# Fitting a minibinder to a nuclear transport factor 2 family protein

This site posed a problem of mixed chemistry. Aromatic and aliphatic side chains lay among charged groups and loop backbone, so a binder had to cover nonpolar surface without stranding polar atoms away from water. The target was a nuclear transport factor 2 family protein, and the binder was a 63-residue miniprotein.

Target sequence: MSTLAMLLAVAGATSPAADPATIAAIEATCHDYVDGQLEADPQRVARSLHPDLAKRAVLGDTPDERLGLRRMSKEELVSLTKQGALKTPKDQWNRRCTVLDVTGNAASVRLETPWFVDYFHMGRFDQRWVIVNALWYPKPKAL

Starting binder: SEAKEIKEEIIKTLKEAIAIVRKEISEAANNPDSGVTDKDMPELWSLLYDLESEIFATDKIEV

Computed backbone of the complex, before any changes:
């Protein structure tokens, strides 16, 4: 009859912390996403993305919120990468991935490039971190 | 085929248009002396998005 009390003592210790290996894996996914686009490597981009990716930009302030929100699928982004439409010389990359928070199999990440900011939600599936949501906005004009 | 060649030319033209818009965006984001305003930036990105959608749609056409 006393076995229930021992189960309660274990539950509080099991949350994974953001260890260096987890941070490095999340950063690798962020780099696959951005560097894959900039070097026109569609396989690198594809492995960074969940099949059900919700990539959205806030491109307008309008009474109809759906018109102000632009969408891009994984298939579209991989196709654009393959076409070379996003290819950029390496001296212009100047991008940075920052892991904002990690809770279990979910993470929040900020990608900054010279042109835009991406906010990612990543998930871990079968020991791989992939981007599930991306919400992005253009950077303001340089001052 | 002629249809295939026309499709490839359309995609090439869309890539050239994308490059023009991306160059303007990059100049505005990295050069304070650019004539592009903060108000222009969302419009340029919207234009870029439309061109990218067209290249994807065009590429899917079977000829």
């Amino acid at each position: 009859m006393s076995t229930l009390a021992m189960l309660l003592a274990v539950a509080g210790a099991t949350s994974p912390a953001a260890d260096p290996a987890t941070i490095a894996a999340i950063e690798a996914t962020c780099h696959d996403y951005v560097d894959g686009q900039l070097e026109a490597d569609p396989q690198r981009v594809a492995r960074s993305l969940h099949p059900d990716l919700a990539k959205r930009a806030v491109l307008g302030d309008t009474p109809d919120e759906r018109l102000g929100l632009r969408r891009m699928s994984k298939e579209e982004l991989v196709s654009l990468t393959k076409q070379g439409a996003l290819k950029t010389p390496k001296d212009q990359w100047n991008r940075r991935c920052t892991v904002l928070d990690v809770t279990g199999n979910a993470a929040s990440v900020r990608l900054e490039t010279p042109w835009f900011v991406d906010y990612f939600h990543m998930g871990r599936f079968d020991q791989r971190w992939v981007i599930v949501n991306a919400l992005w906005y253009p950077k303001p004009k340089a001052l | 085929s002629e249809a295939k060649e026309i499709k490839e030319e359309i995609i090439k033209t869309l890539k050239e248009a994308i490059a023009i818009v991306r160059k303007e965006i990059s100049e505005a984001a990295n050069n304070p002396d650019s004539g592009v305003t903060d108000k222009d930036m969302p419009e340029l990105w919207s234009l870029l998005y439309d061109l990218e959608s067209e290249i994807f749609a065009t590429d899917k056409i079977e000829v």

Every structure and outcome here came from prediction, and no affinity was measured. Each design was made from the best one so far, called the reference, and compared with it.

At the start, the binder's first helix lay against target residues Q83 to T88 and W115, and its connecting loop followed the target's tail, K141 to L143. In its second helix, W45 packed among target L59, W115, F116, W136 and P138, while D50 formed a salt bridge with target R70.

## The connecting loop and the second helix

The first design changed A to R at position 28 and V to I at position 36. Predicted affinity fell. Binder A28, in the first helix, had shared a backbone hydrogen bond with target A142, while V36, in the loop, only grazed target K141. Arginine may have added unwelcome bulk and positive charge near that lysine, but the variant had no reliable pose, and neither mutation was tested alone.

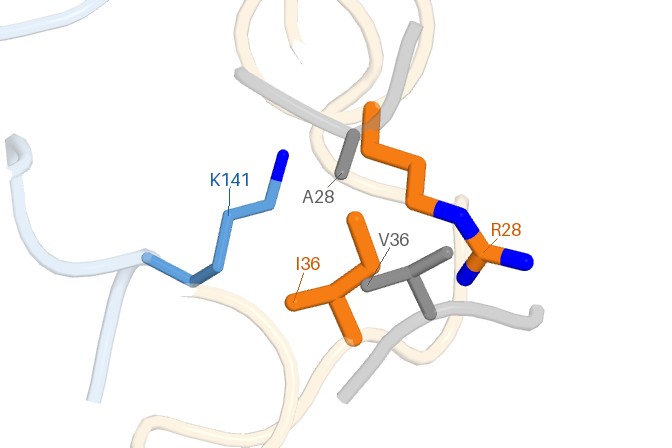
A to R at position 28 and V to I at position 36 near target K141, with old side chains gray, new ones orange and target residues blue. Dashes in these pictures mark polar contacts in a single prediction; only those that persist from model to model count as bonds in the text.

Changing V to T at position 36 was predicted to be harmless. Threonine is similar in shape but carries a hydroxyl, and it brushed target K141 just as lightly. Elsewhere, binder I18 lost its packing on target A85. With no clear gain, the starting design remained the reference.

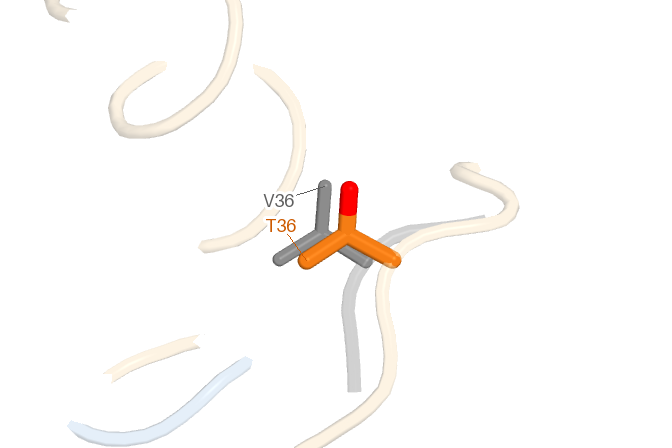
V to T at position 36, with no target residue close enough to be drawn.

With I to Q at position 55 and F to Q at position 56, the binder was less likely to bind, by the model. In its second helix, I55 had packed on target Q83, and F56 on target E75, E76 and S79. Polar residues like these still offer carbon surface, which flexible glutamines may have covered poorly. No dependable pose was available to check this.

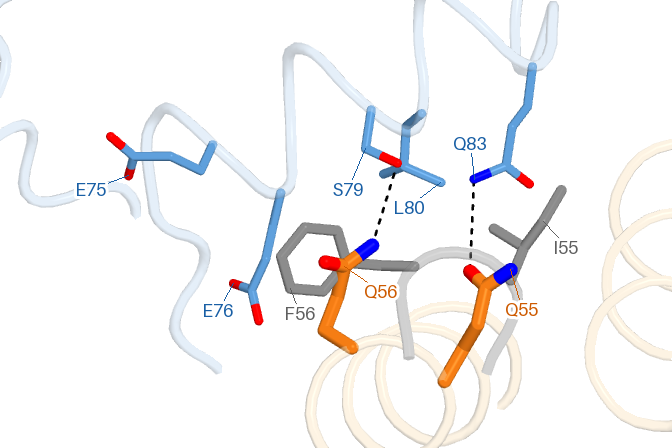
I to Q at position 55 and F to Q at position 56 beside target E75, E76, S79, L80 and Q83.

The mutation of D to L at position 38 was expected to reduce affinity. This aspartate, early in the second helix, had hydrogen bonded to the backbone of target K141. A leucine side chain cannot do that, which is a plausible explanation, although its placement was uncertain.

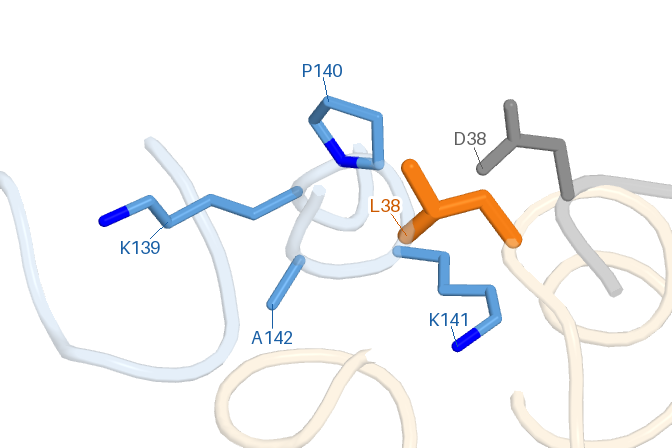
D to L at position 38, laid onto the reference pose near target K139, P140, K141 and A142.

Next came M to E at position 41 with F to H at position 56, a pair predicted to be harmful. Binder M41, in the second helix, had only skimmed target K139 and K141, and a negative charge near those lysines did not rescue the design. Histidine offered a smaller, more polar ring for target E75, E76 and S79, but the pose was too uncertain to assign blame.

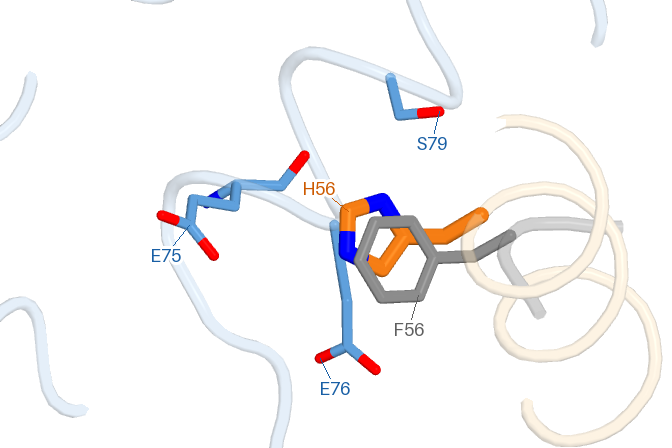
F to H at position 56 beside target E75, E76 and S79.

Combining D to S at position 33 with M to W at position 41 left predicted affinity about level. Neither residue at loop position 33 held a steady target contact. Binder W41 packed on target P140 and K141 and hydrogen bonded to the backbone of target K139. Meanwhile binder D38 traded its hydrogen bond with the target K141 backbone for a salt bridge, and binder S34 lost its bond to that residue. Gains and losses may have cancelled, and the pair was not kept.

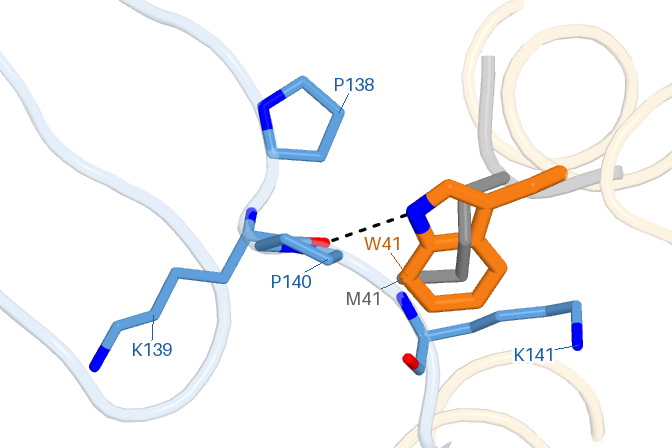
M to W at position 41 beside target P138, K139, P140 and K141.

After F to Y at position 56, the binder was about as likely to bind as before, by the model. Tyrosine retains the six-membered ring that had rested on target E75, E76 and S79, perhaps explaining the tolerance. Its own contacts could not be established, and the reference kept phenylalanine.

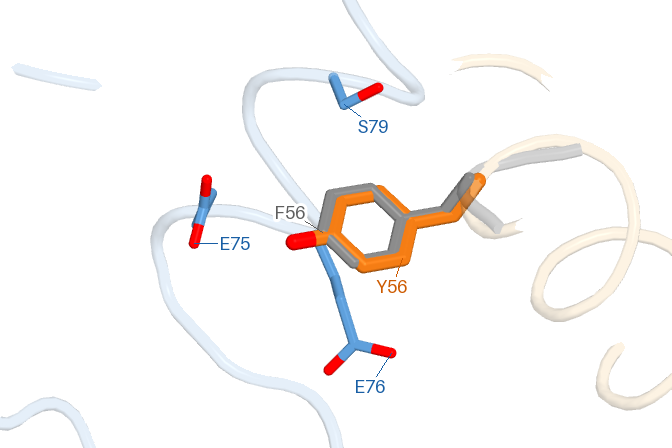
F to Y at position 56 beside target E75, E76 and S79.

Predicted affinity dropped with P to I at position 32 and Y to D at position 49. The binder's loop proline had packed on target A142 and L143, its backbone bonding to target K141. Binder Y49, in the second helix, had lain across target R70, R71 and M72. Losing either the proline's rigidity or the tyrosine's broad face could have mattered, but no trustworthy pose emerged.

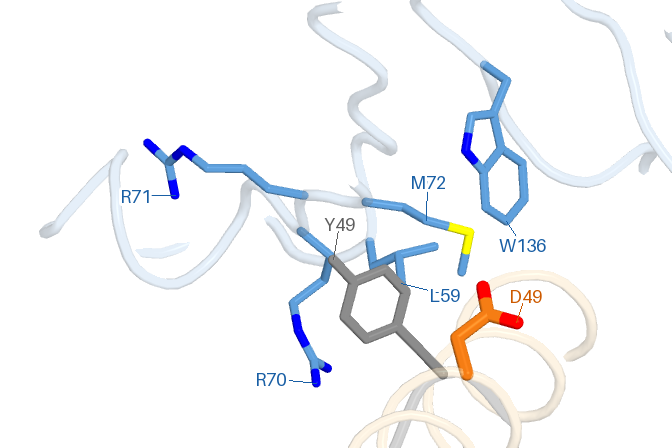
Y to D at position 49, laid onto the reference pose near target L59, R70, R71, M72 and W136.

A design with S to K at position 34 and F to D at position 56 was expected to reduce affinity. The backbone of binder S34, in the loop, had bonded to target K141. The new lysine might have repelled that residue, as the aspartate might have repelled target E75 and E76. Both ideas remained conjecture without a settled pose.

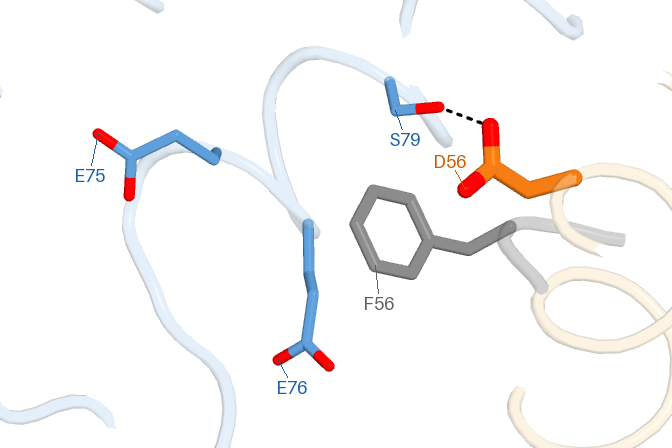
F to D at position 56 beside target E75, E76 and S79.

The pairing of A to I at position 28 and D to N at position 38 was predicted to be harmful. Both binder positions had bonded to the backbone of the target's tail. Isoleucine added bulk, and asparagine removed a charge while retaining the ability to hydrogen bond. The model could not place this variant reliably, and the starting design still stood.

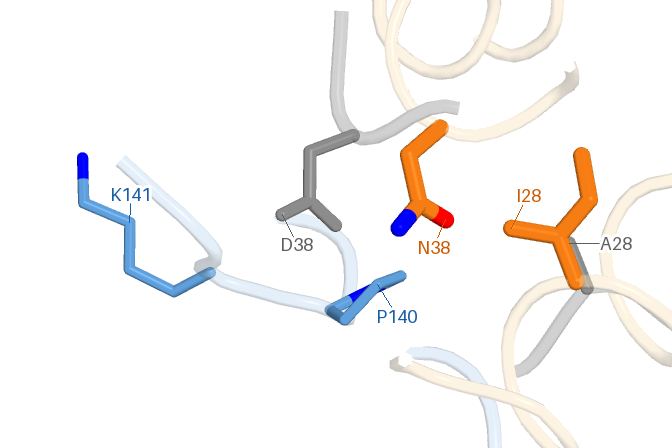
A to I at position 28 and D to N at position 38 near target P140 and K141.

## The first helix and the contacts around it

Changing R to W at position 22 was expected to enhance affinity. This first-helix arginine had packed on target L86 and hydrogen bonded to target T88 and the backbone of A85, L86 and K87. Tryptophan gave up those bonds and packed on target A85, L86 and W115, suggesting that a broad ring suited this nonpolar patch better.

Other contacts shifted too. Binder A29 gained packing on target W115, binder D38 on target P140, and binder W45 moved from target W115 to L86. Hydrogen bonds from binder K15 to the target Q83 backbone and from binder S46 to target R70 disappeared. This design became the reference.

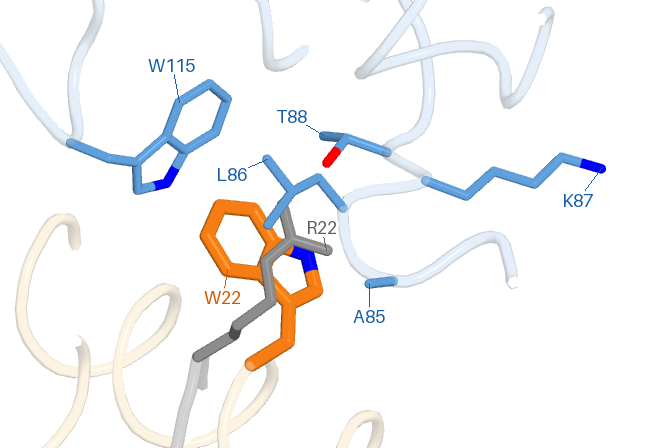
R to W at position 22 beside target A85, L86, K87, T88 and W115.

With A to I at position 28 and D to Y at position 38, predicted affinity fell sharply. Binder A28 had bonded to the backbone of target A142, and binder D38 had packed on target P140 while bonding to the K141 backbone. Two larger side chains may have crowded the target's tail, though there was no reliable pose to show it.

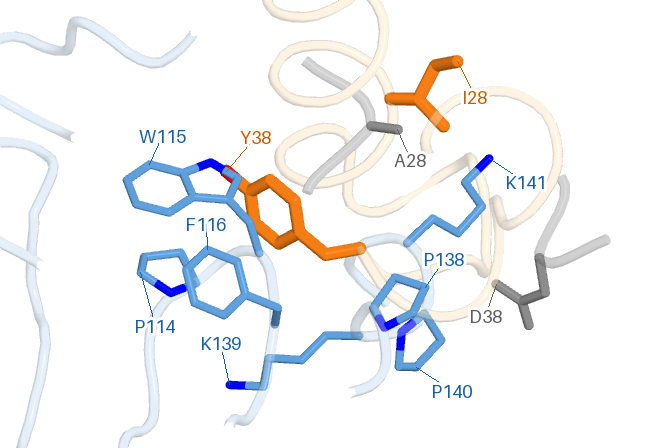
A to I at position 28 and D to Y at position 38, laid onto the reference pose near target W115, F116 and P138 to K141.

Mutating V to L at position 36 and Y to N at position 49 made the binder much less likely to bind, by the model. In the reference, binder V36 bonded through its backbone to target K141, and binder Y49 packed on target R70, M72 and W136. Like aspartate earlier, asparagine was probably too small to cover that surface. However, the pose was unresolved, and the leucine may have contributed.

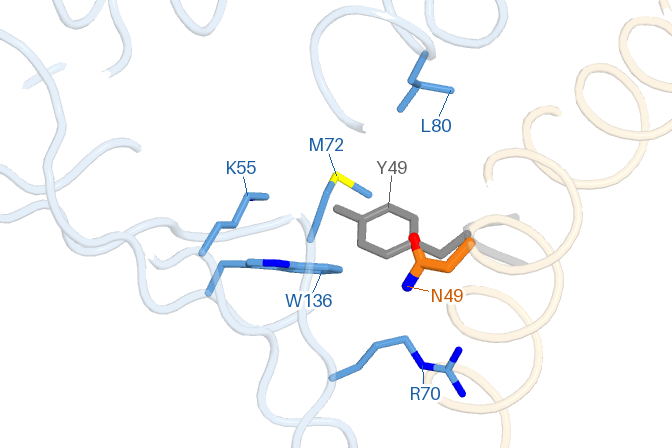
Y to N at position 49 near target K55, R70, M72, L80 and W136.

The combination of W to F at position 22 and N to R at position 31 was predicted to be harmful. Binder F22 still packed on target L86 and W115 but no longer on A85, and binder A29 lost target W115. In the loop, R31 grazed target K141 and A142 as asparagine had. Binder P42 gained packing on target P138, and binder S46 regained its bond to target R70. The smaller ring was a plausible cause of the decline, though it was not isolated.

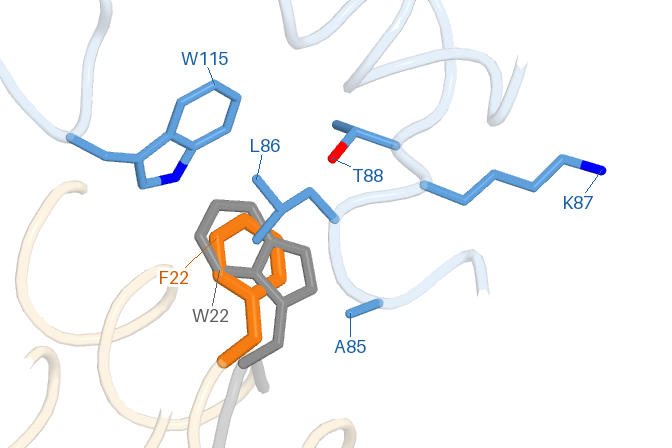
W to F at position 22 beside target A85, L86, K87, T88 and W115.

## The target-facing side of the second helix

Predicted affinity fell on changing L to A at position 48. The leucine had packed on target L80, whereas alanine made no lasting target contact. Binder W45 also lost its packing on target L86, and binder K15 its hydrogen bond to target Q83, so the leucine may have supported the surrounding interface as well.

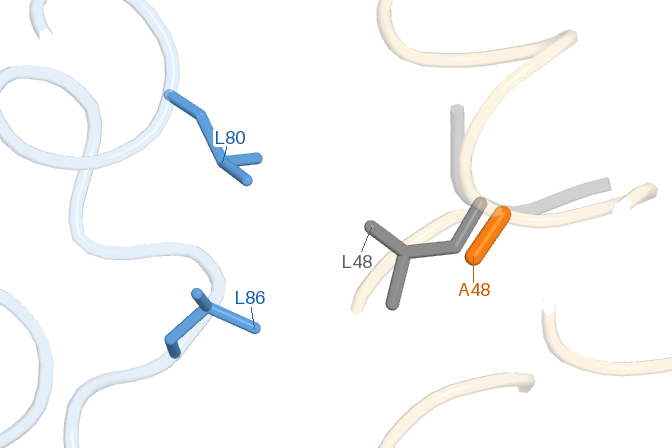
L to A at position 48 near target L80 and L86.

Together, S to D at position 34 and P to I at position 42 were predicted to be helpful. Binder D34 formed a salt bridge with target K141 in place of serine's backbone bond. Binder I42 packed on target L59, Y137 and P138, which proline had only brushed. Charge pairing and fuller nonpolar contact could each have contributed.

The backbones of binder A28 and N31 now bonded to target K141, and binder W22 bonded to target T88. In exchange, binder A28 lost its bond to target A142, and binder P32 lost its contacts with target K141 and L143. Both mutations entered the reference.

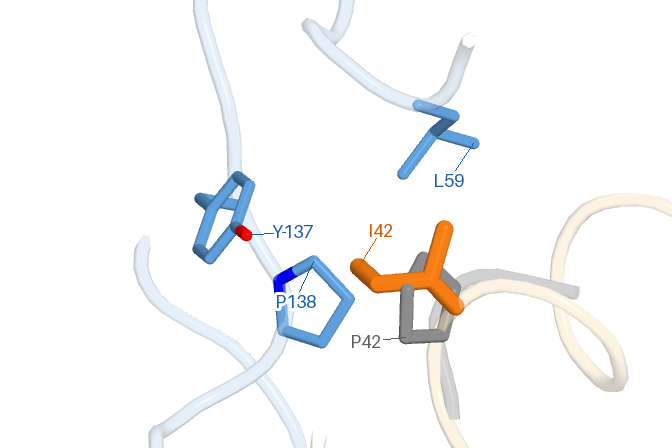
P to I at position 42 beside target L59, Y137 and P138.

With E to M at position 52 and I to L at position 55, predicted affinity rose greatly. Binder E52 had packed on target L80 and hydrogen bonded to target S79. Methionine kept the packing and gave up the bond, while binder L55 reached target L80 as well as Q83. Surrounding that target leucine with nonpolar groups probably avoided the cost of shielding a carboxylate from water. Both mutations were kept, with their separate shares unknown.

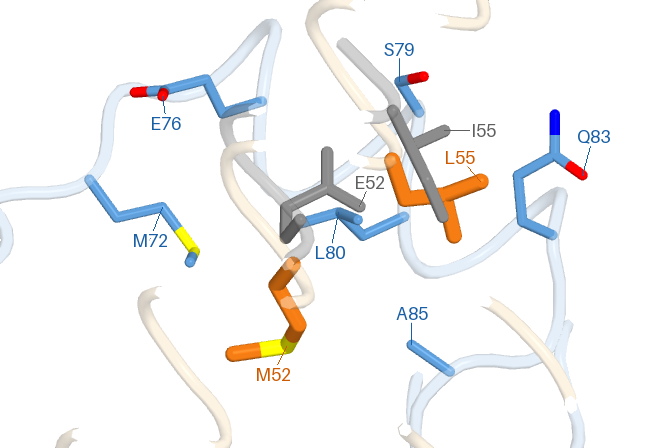
E to M at position 52 and I to L at position 55 near target M72, E76, S79, L80, Q83 and A85.

## The whole interface

That last design was the best overall, carrying W22, D34, I42, M52 and L55. The model placed it confidently and rated it far more likely to bind than the starting design.

Final binder: SEAKEIKEEIIKTLKEAIAIVWKEISEAANNPDDGVTDKDMIELWSLLYDLMSELFATDKIEV

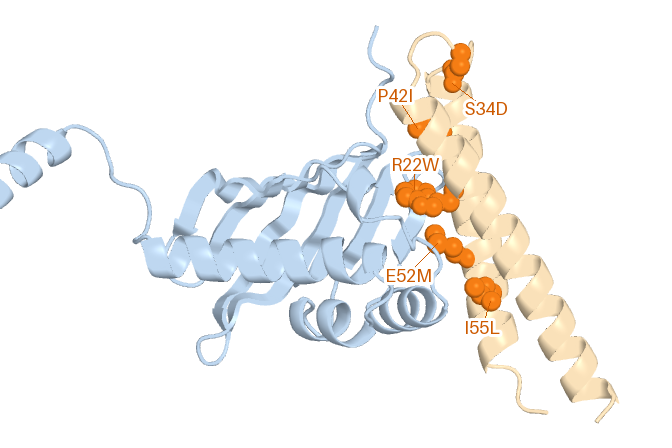
The final complex, with the target pale blue, the binder pale orange and side chains that differ from the start as orange spheres.

The predictions favored broad nonpolar coverage: tryptophan at binder position 22 against target L86 and W115, isoleucine at 42 against target L59, Y137 and P138, and methionine at 52 with leucine at 55 around target L80. They also favored keeping leucine at 48 and large aromatic rings at 49 and 56, where tyrosine appeared tolerable in place of phenylalanine. Binder W45 sat centrally in the interface but was never varied.

Near target K141, the predictions favored aspartates at binder positions 34 and 38, within a stretch rich in backbone hydrogen bonds. Salt bridges from binder D50 to target R70 and from binder K60 to target E75 were modelled but not tested directly. The predictions disfavored leucine at 38 and alanine at 48. On the weaker evidence of paired mutations, they also argued against bulk at 28, lysine at 34, and smaller polar residues at 49 and 56.